Researcher: The target is a YCII-related domain-containing protein from Pseudomonadota: MLYASFARVRPDKVDKLQAWLAELMRRRAEVLESFRQEGTREEQAYLLPDGQGFVLVHITDADDSDQANAAYETSSLPIDIEHHAMLEECLAERLPLRPSYRCTAAGD

The starting binder is a nanobody, numbered sequentially: QVQLVESGGGSVQAGGSLRLSCAASGSTSGIRVMGWYRQAPGKQRELVAAITSKGNTNYADFVKGRFTISRDNAKNTVYLQMNSLKPEDTAVYYCKATEWEEGAIYFGRSYWGQGTQVTVSS

In silico complex, binder last:
């Protein structure tokens, strides 16, 4: 199932967050280990510019968002610990958006 | 906002038992996971046990069946029953609660208690 999460990026942390996203791409083996714990198949992240700064758009294909979050929250993997710290430093307001349209050919 | 208050720490002899409690107050309806972490002097804080709002549990390997996490939804309280305590279990134990919105991943918010000391003597 596709999930999407949105948060404003703190204005002085955009370059740092972008560098972290690039670092995640270099550390693919560790990211895949995190995926196995979460039941995640794929993820993408975008830094979306608007008139107020940047929004982090995070898109995940996973079995269940509660399962993925619970695994992420209790993970001892170094990459997950670093990810927690990076998001806490770089993100500001979370934007609680829900799909205005959703259609799937598969089951939920 | 969520506030967490731990209790139940103290001193015991090796082989003894303690039960820790963590009561959550404030805006608790979004809390999806609660757990216990511990930190010994000079060491990093590490997971001990966690329980989701649906009752699923996760234990660190060093627990080896000695500890049990449980929850009382009516009281917004989680417990850690600690049996067969060893001197290596000596640490400050912290409660953590994390909330997230349905359908959001990675963007949760976490709250920590102030910690309760557990001391296990030889």
């Amino acid at each position: 199932m596709l999930y999407a999460s949105f948060a404003r990026v703190r204005p002085d942390k955009v370059d740092k967050l972008q560098a972290w996203l690039a670092e995640l791409m270099r550390r693919r083996a560790e990211v895949l280990e995190s995926f196995r714990q979460e039941g995640t198949r794929e993820e993408q992240a975008y830094l979306l510019p608007d008139g107020q700064g940047f929004v982090l758009v995070h898109i995940t294909d996973a079995d269940d968002s509660d399962q993925a979050n619970a695994a992420y929250e209790t993970s001892s993997l170094p990459i997950d610990i670093e990810h927690h710290a990076m998001l806490e430093e770089c993100l500001a307001e979370r934007l609680p958006l829900r799909p205005s349209y959703r259609c799937t050919a598969a089951g939920d | 906002q969520v506030q967490l208050v731990e209790s139940g720490g103290g001193s015991v002899q090796a082989g003894g038992s303690l039960r820790l409690s963590c009561a959550a107050s404030g805006s608790t309806s979004g809390i999806r996971v609660m757990g216990w972490y511990r930190q010994a002097p000079g060491k990093q804080r590490e997971l001990v046990a966690a329980i989701t709002s649906k009752g699923n549990t996760n234990y660190a390997d060093f627990v080896k069946g000695r500890f049990t996490i449980s929850r009382d939804n009516a009281k917004n309280t989680v417990y850690l029953q600690m049996n067969s305590l060893k001197p290596e279990d000596t640490a400050v134990y912290y409660c953590k609660a994390t909330e997230w919105e349905e359908g959001a991943i990675y963007f949760g918010r976490s709250y920590w208690g102030q910690g309760t000391q557990v001391t296990v003597s030889s």

Modeller: All structures and binding effects here are inferred by computation, not observed.

Researcher: Would A50L/N58Q/W100L/I105H strengthen the binder's grip?

Modeller: No, the predicted grip is far weaker. In the parent sequence, N58 hydrogen-bonds to target T74, while CDR3 residues W100 and I105 rest against target N69 and Y3 respectively. The variant's placement is too uncertain to single out a cause.

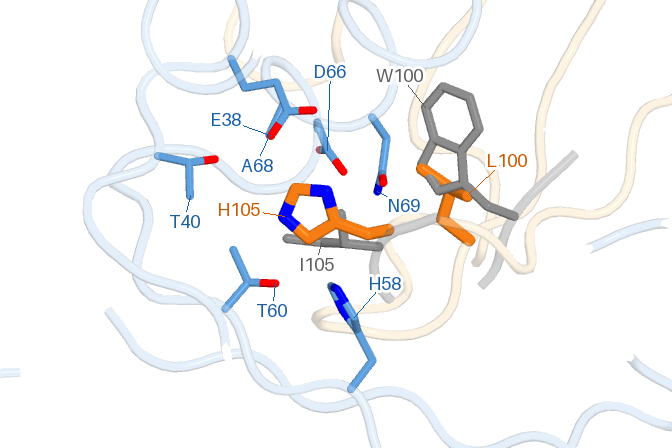
I105H and W100L near target T60, D66 and N69, with old side chains gray, new ones orange and target residues blue. Each close-up shows one of several predicted models, with close polar atoms joined by dashes; the text counts only contacts that most of the models share.

Researcher: Does T98S/G103M/Y106T/S110R improve binding, or is it a liability?

Modeller: It's a predicted liability. Threonine cannot match the reach of binder Y106, which hydrogen-bonds to target E38 and E43, but no reliable pose emerges to support that explanation.

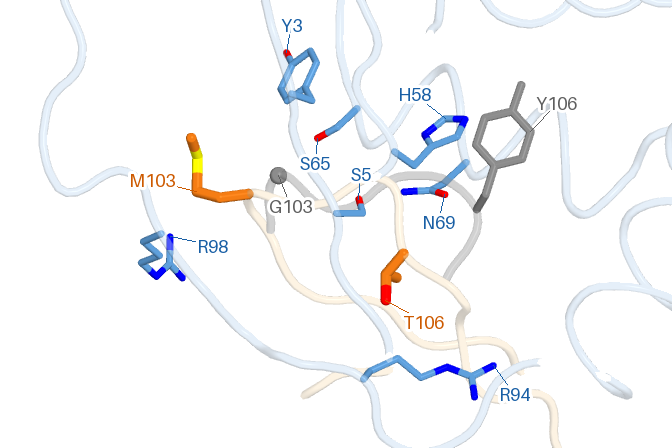
Y106T and G103M, overlaid on the earlier pose, near target Y3, H58 and N69.

Researcher: Would you expect W100F/A104P to destabilise the complex?

Modeller: Yes, the model predicts severe destabilisation. Phenylalanine cannot donate W100's hydrogen bond to target D66, and proline constrains a backbone that bonds to target N69. Either might matter, though the variant's position is unresolved.

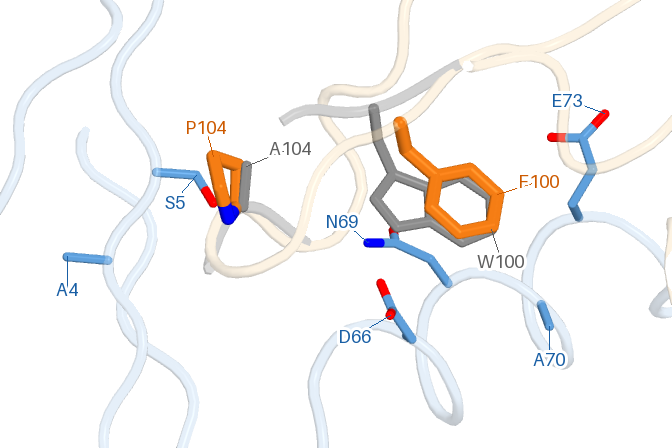
W100F and A104P near target S5, D66 and N69.

Researcher: What would you anticipate from I105M/Y106D?

Modeller: Essentially no change in predicted binding. Binder M105 keeps most of isoleucine's packing. D106 gives up tyrosine's contacts but forms a salt bridge with target R98, which, with new backbone bonds nearby, may compensate.

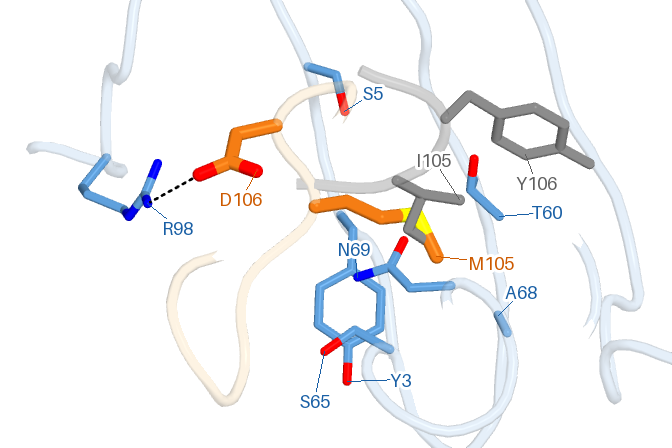
I105M and Y106D near target Y3, T60 and R98.

Researcher: Would S110A strengthen the grip?

Modeller: No, modelled binding stays roughly level. Binder S110 only grazes target E73 and alanine makes no lasting contact, so the hydroxyl seems dispensable.

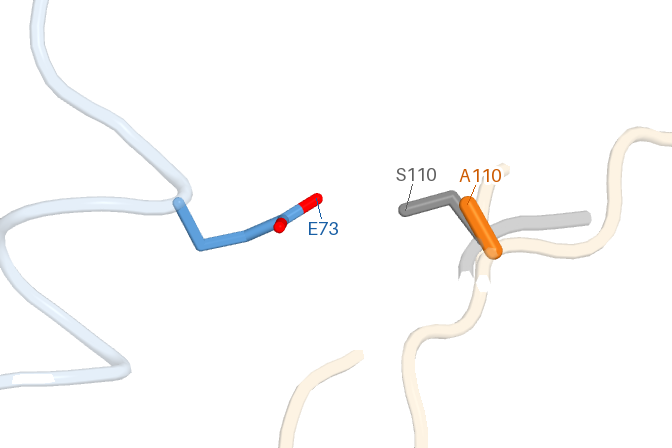
S110A beside target E73.

Researcher: Does T98V/A104F help or hurt?

Modeller: It improves predicted binding and enters the parent sequence. Binder V98 still leans on target E73, without threonine's hydrogen bond. F104 keeps the backbone bond to target N69 and adds packing against S5, P96, L97 and R98. The ring plausibly covers surface that alanine leaves bare, though the changes come together.

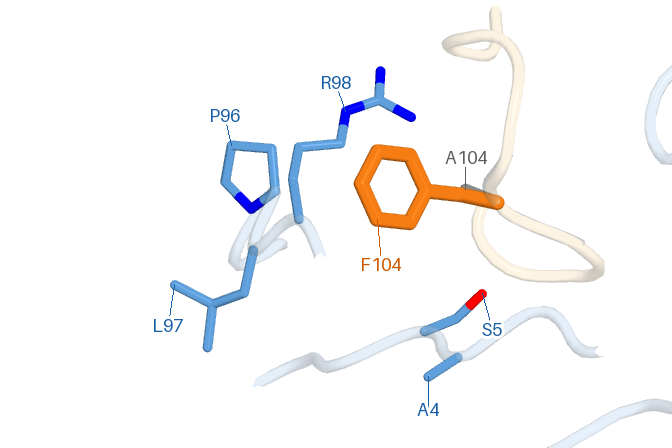
A104F near target S5, P96, L97 and R98.

Researcher: Would R32K/V33L/N58K/G108S destabilise the complex?

Modeller: No, it is predicted to be stabilised, and this becomes the parent sequence. In CDR1, K32 loses arginine's salt bridge to target D66, but the longer L33 reaches target A70 and T74. In CDR2, K58 keeps the hydrogen bonds to T74 and adds packing, while CDR3's S108 gains a bond to target E73. The credit can't be divided.

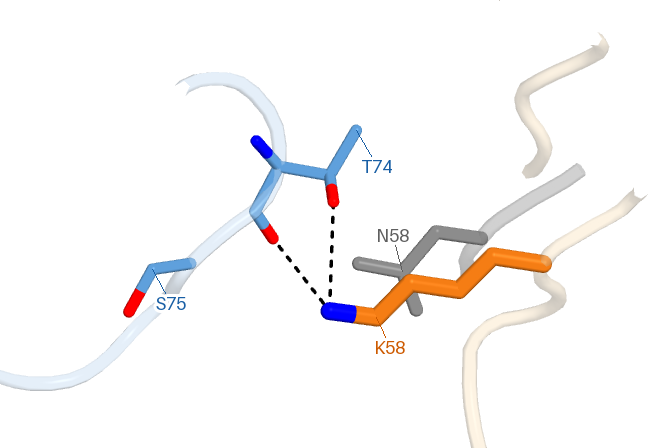
N58K near target T74 and S75.

Researcher: What outcome would you anticipate for K54L/G103S/F104E/Y106S?

Modeller: A steep decline in predicted binding. Binder L54 cannot keep lysine's salt bridge to target D66, E104 leaves target P96 and L97, and S106 falls short of target E38 and E43. Losing both rings along with a charge pair is probably too much.

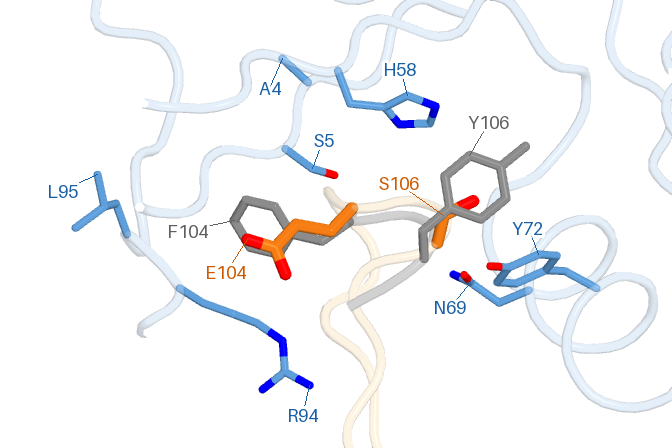
F104E and Y106S near target S5, H58 and Y72.

Researcher: Would L33M/G103E/Y106W/S108E tighten the grip?

Modeller: No, the computed grip is much weaker, despite a salt bridge from binder E103 to target R102. Binder W106 packs broadly but loses the hydrogen bonds to target E38 and E43. Binder E108 puts negative charge beside target E73, where serine had a hydrogen bond, so repulsion may contribute.

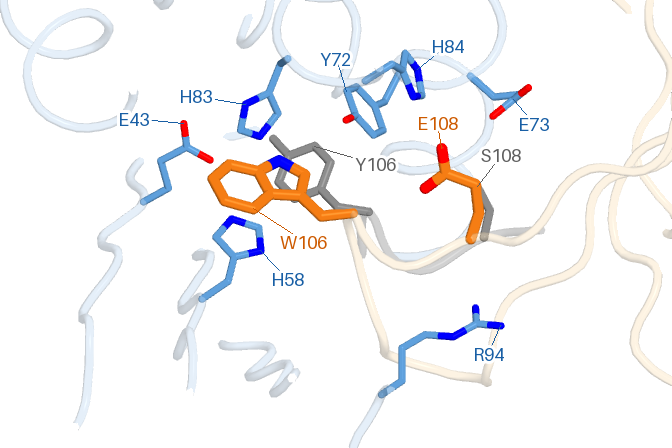
Y106W and S108E near target E43, H58 and E73.

Researcher: Is I105L/F107K an improvement or a liability?

Modeller: A serious liability, by prediction. Binder F107 lies across target S5, F6, A7 and L91, whereas lysine touches only P96. Binder L105 also loses the backbone bond to target S5. A charge probably suits F107's largely nonpolar patch poorly, but neither change is isolated.

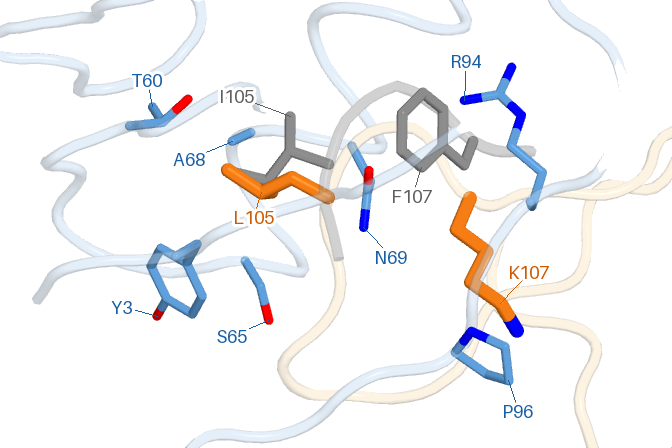
I105L and F107K near target Y3, T60 and P96.

Researcher: Would F107M destabilise the complex?

Modeller: No, predicted stability is about the same. Methionine contacts target S5, R94 and P96, covering less than the ring does. That suggests a flexible hydrophobic side chain can serve here, though the parent sequence keeps F107.

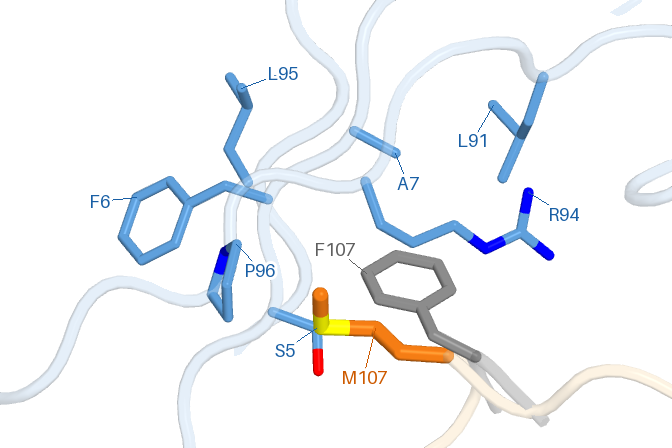
F107M near target S5, R94 and P96.

Researcher: What would you expect from L33T/K58Y/W100N/I105L?

Modeller: A large drop in modelled binding. Binder L105 keeps isoleucine's contacts this time, but Y58 loses the hydrogen bonds to target T74. The smaller T33 and N100 merely brush the target, probably leaving its helical face around D66 and A70 poorly covered.

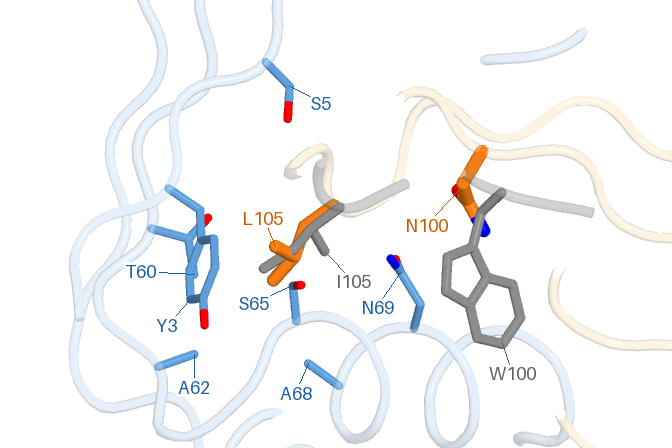
I105L and W100N near target Y3, S65 and N69.

Researcher: Would S108L strengthen binding?

Modeller: No, predicted binding stays about where it was. Leucine trades serine's hydrogen bond to target E73 for packing on N69, Y72 and E73, apparently an even exchange. S108 stays.

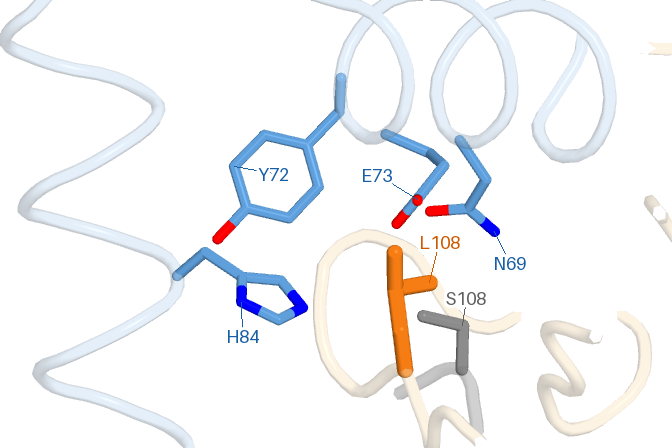
S108L near target N69, Y72 and E73.

Researcher: Does W100Y help binding or harm it?

Modeller: It harms predicted binding. Tyrosine still touches target D66 and N69, but loses the hydrogen bond to D66 and the contact with A70. Tryptophan's larger ring seems to fit this helix better.

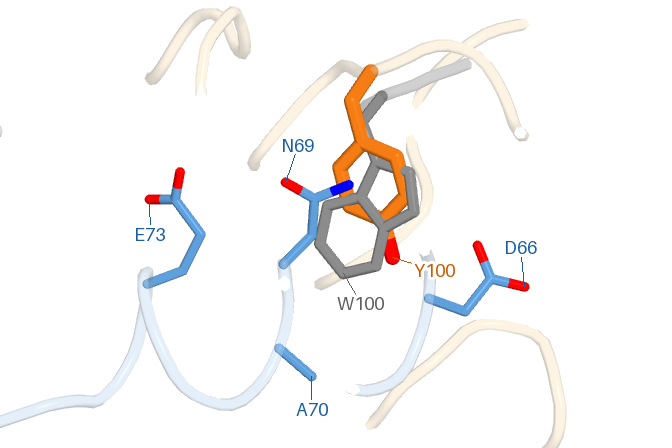
W100Y near target D66, N69 and A70.

Researcher: Would you expect L33I/I105Q to destabilise the complex?

Modeller: Yes, the predicted destabilisation is large. Binder I33 no longer reaches target T74. Binder Q105 hydrogen-bonds to target T60 but abandons Y3, S65 and A68, perhaps because a polar amide replaces hydrophobic packing poorly.

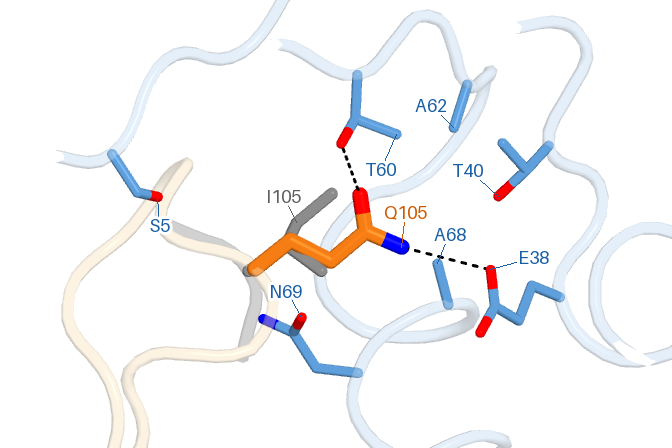
I105Q near target S5, T60 and A68.

Researcher: What would you anticipate from E101P?

Modeller: An improvement in predicted binding, so it joins the parent sequence. Glutamate's salt bridge to target R98 gives way to proline packing on target R94. Salt bridges also form from binder E99 to target R94 and from binder K32 to target D66. Proline may steady CDR3 in a favorable shape.

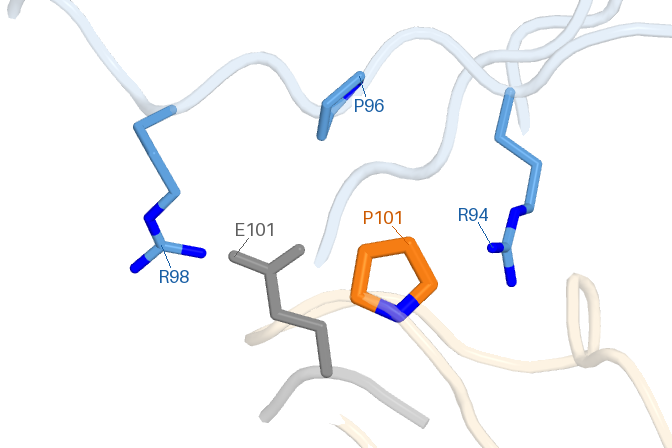
E101P near target R94, P96 and R98.

Researcher: Would W100Y/F104A strengthen the grip?

Modeller: No, it is predicted to weaken greatly. Binder Y100 does hydrogen-bond to target D66 here, but packs only on N69. Binder A104 keeps its backbone bond while losing the ring's contacts with target S5, F6, L95 and P96. Both losses probably count.

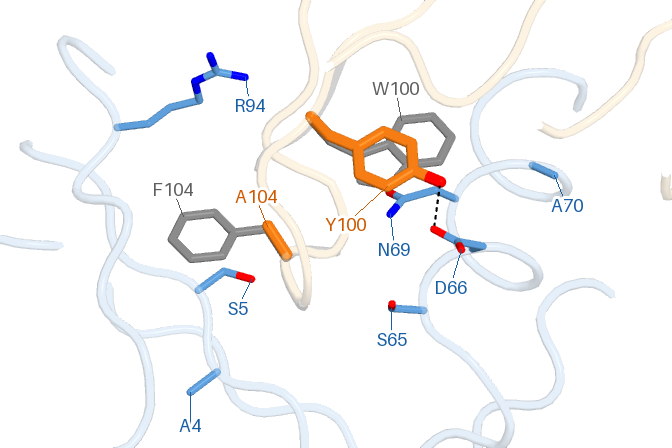
F104A and W100Y near target S5, D66 and N69.

Researcher: Is F104V an improvement or a liability?

Modeller: A predicted liability. Valine also preserves the backbone bond to target N69 and none of the ring's packing. As a lone change, it suggests that hydrophobicity is insufficient here without reach.

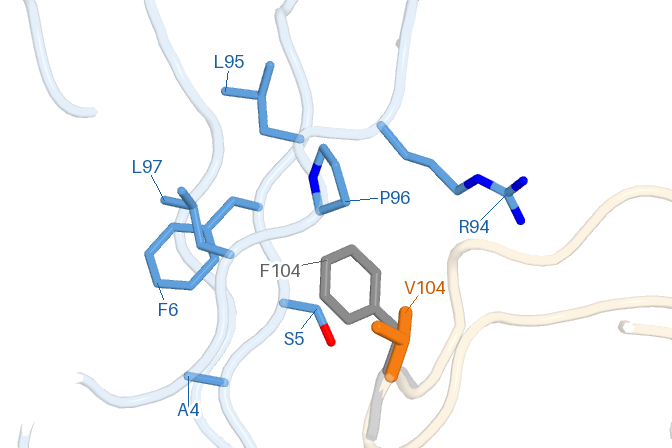
F104V near target S5, F6, L95 and P96.

Researcher: Which design is best overall?

Modeller: The one carrying R32K/V33L/N58K/T98V/E101P/A104F/G108S. Its predicted binding is far better than the starting design's, and its modelled interface is confident.

Its sequence is: QVQLVESGGGSVQAGGSLRLSCAASGSTSGIKLMGWYRQAPGKQRELVAAITSKGNTKYADFVKGRFTISRDNAKNTVYLQMNSLKPEDTAVYYCKAVEWPEGFIYFSRSYWGQGTQVTVSS

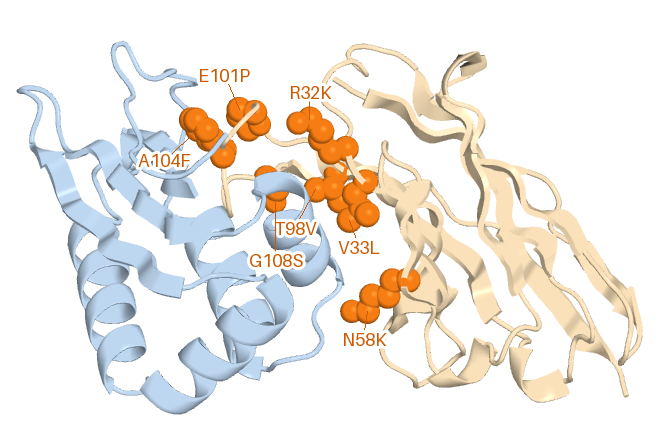
The final complex, with the target pale blue, the binder pale orange and side chains changed from the start as orange spheres.

Researcher: What does this target want from a binder?

Modeller: The predictions favor a CDR3 that lays large, mostly hydrophobic side chains across the target's strands and adjoining helices. That means tryptophan at binder 100 against target D66 and N69, proline at 101 against target R94, and phenylalanine at 104 against target F6, L95 and P96. Binder 105 and 107 suit isoleucine and phenylalanine, with methionine tolerated. Binder Y106 reaches target E38 and E43, although one variant with aspartate there holds level.

Along the helical face, the favored design pairs binder K32 with target D66, L33 with A70, K96 and S108 with E73, and K58 with T74.

The predictions argue against shrinking binder 100 or 104. Less firmly, since those changes come in groups, they disfavor polar side chains at 105, a charge at 107, and an acid at 108 beside target E73.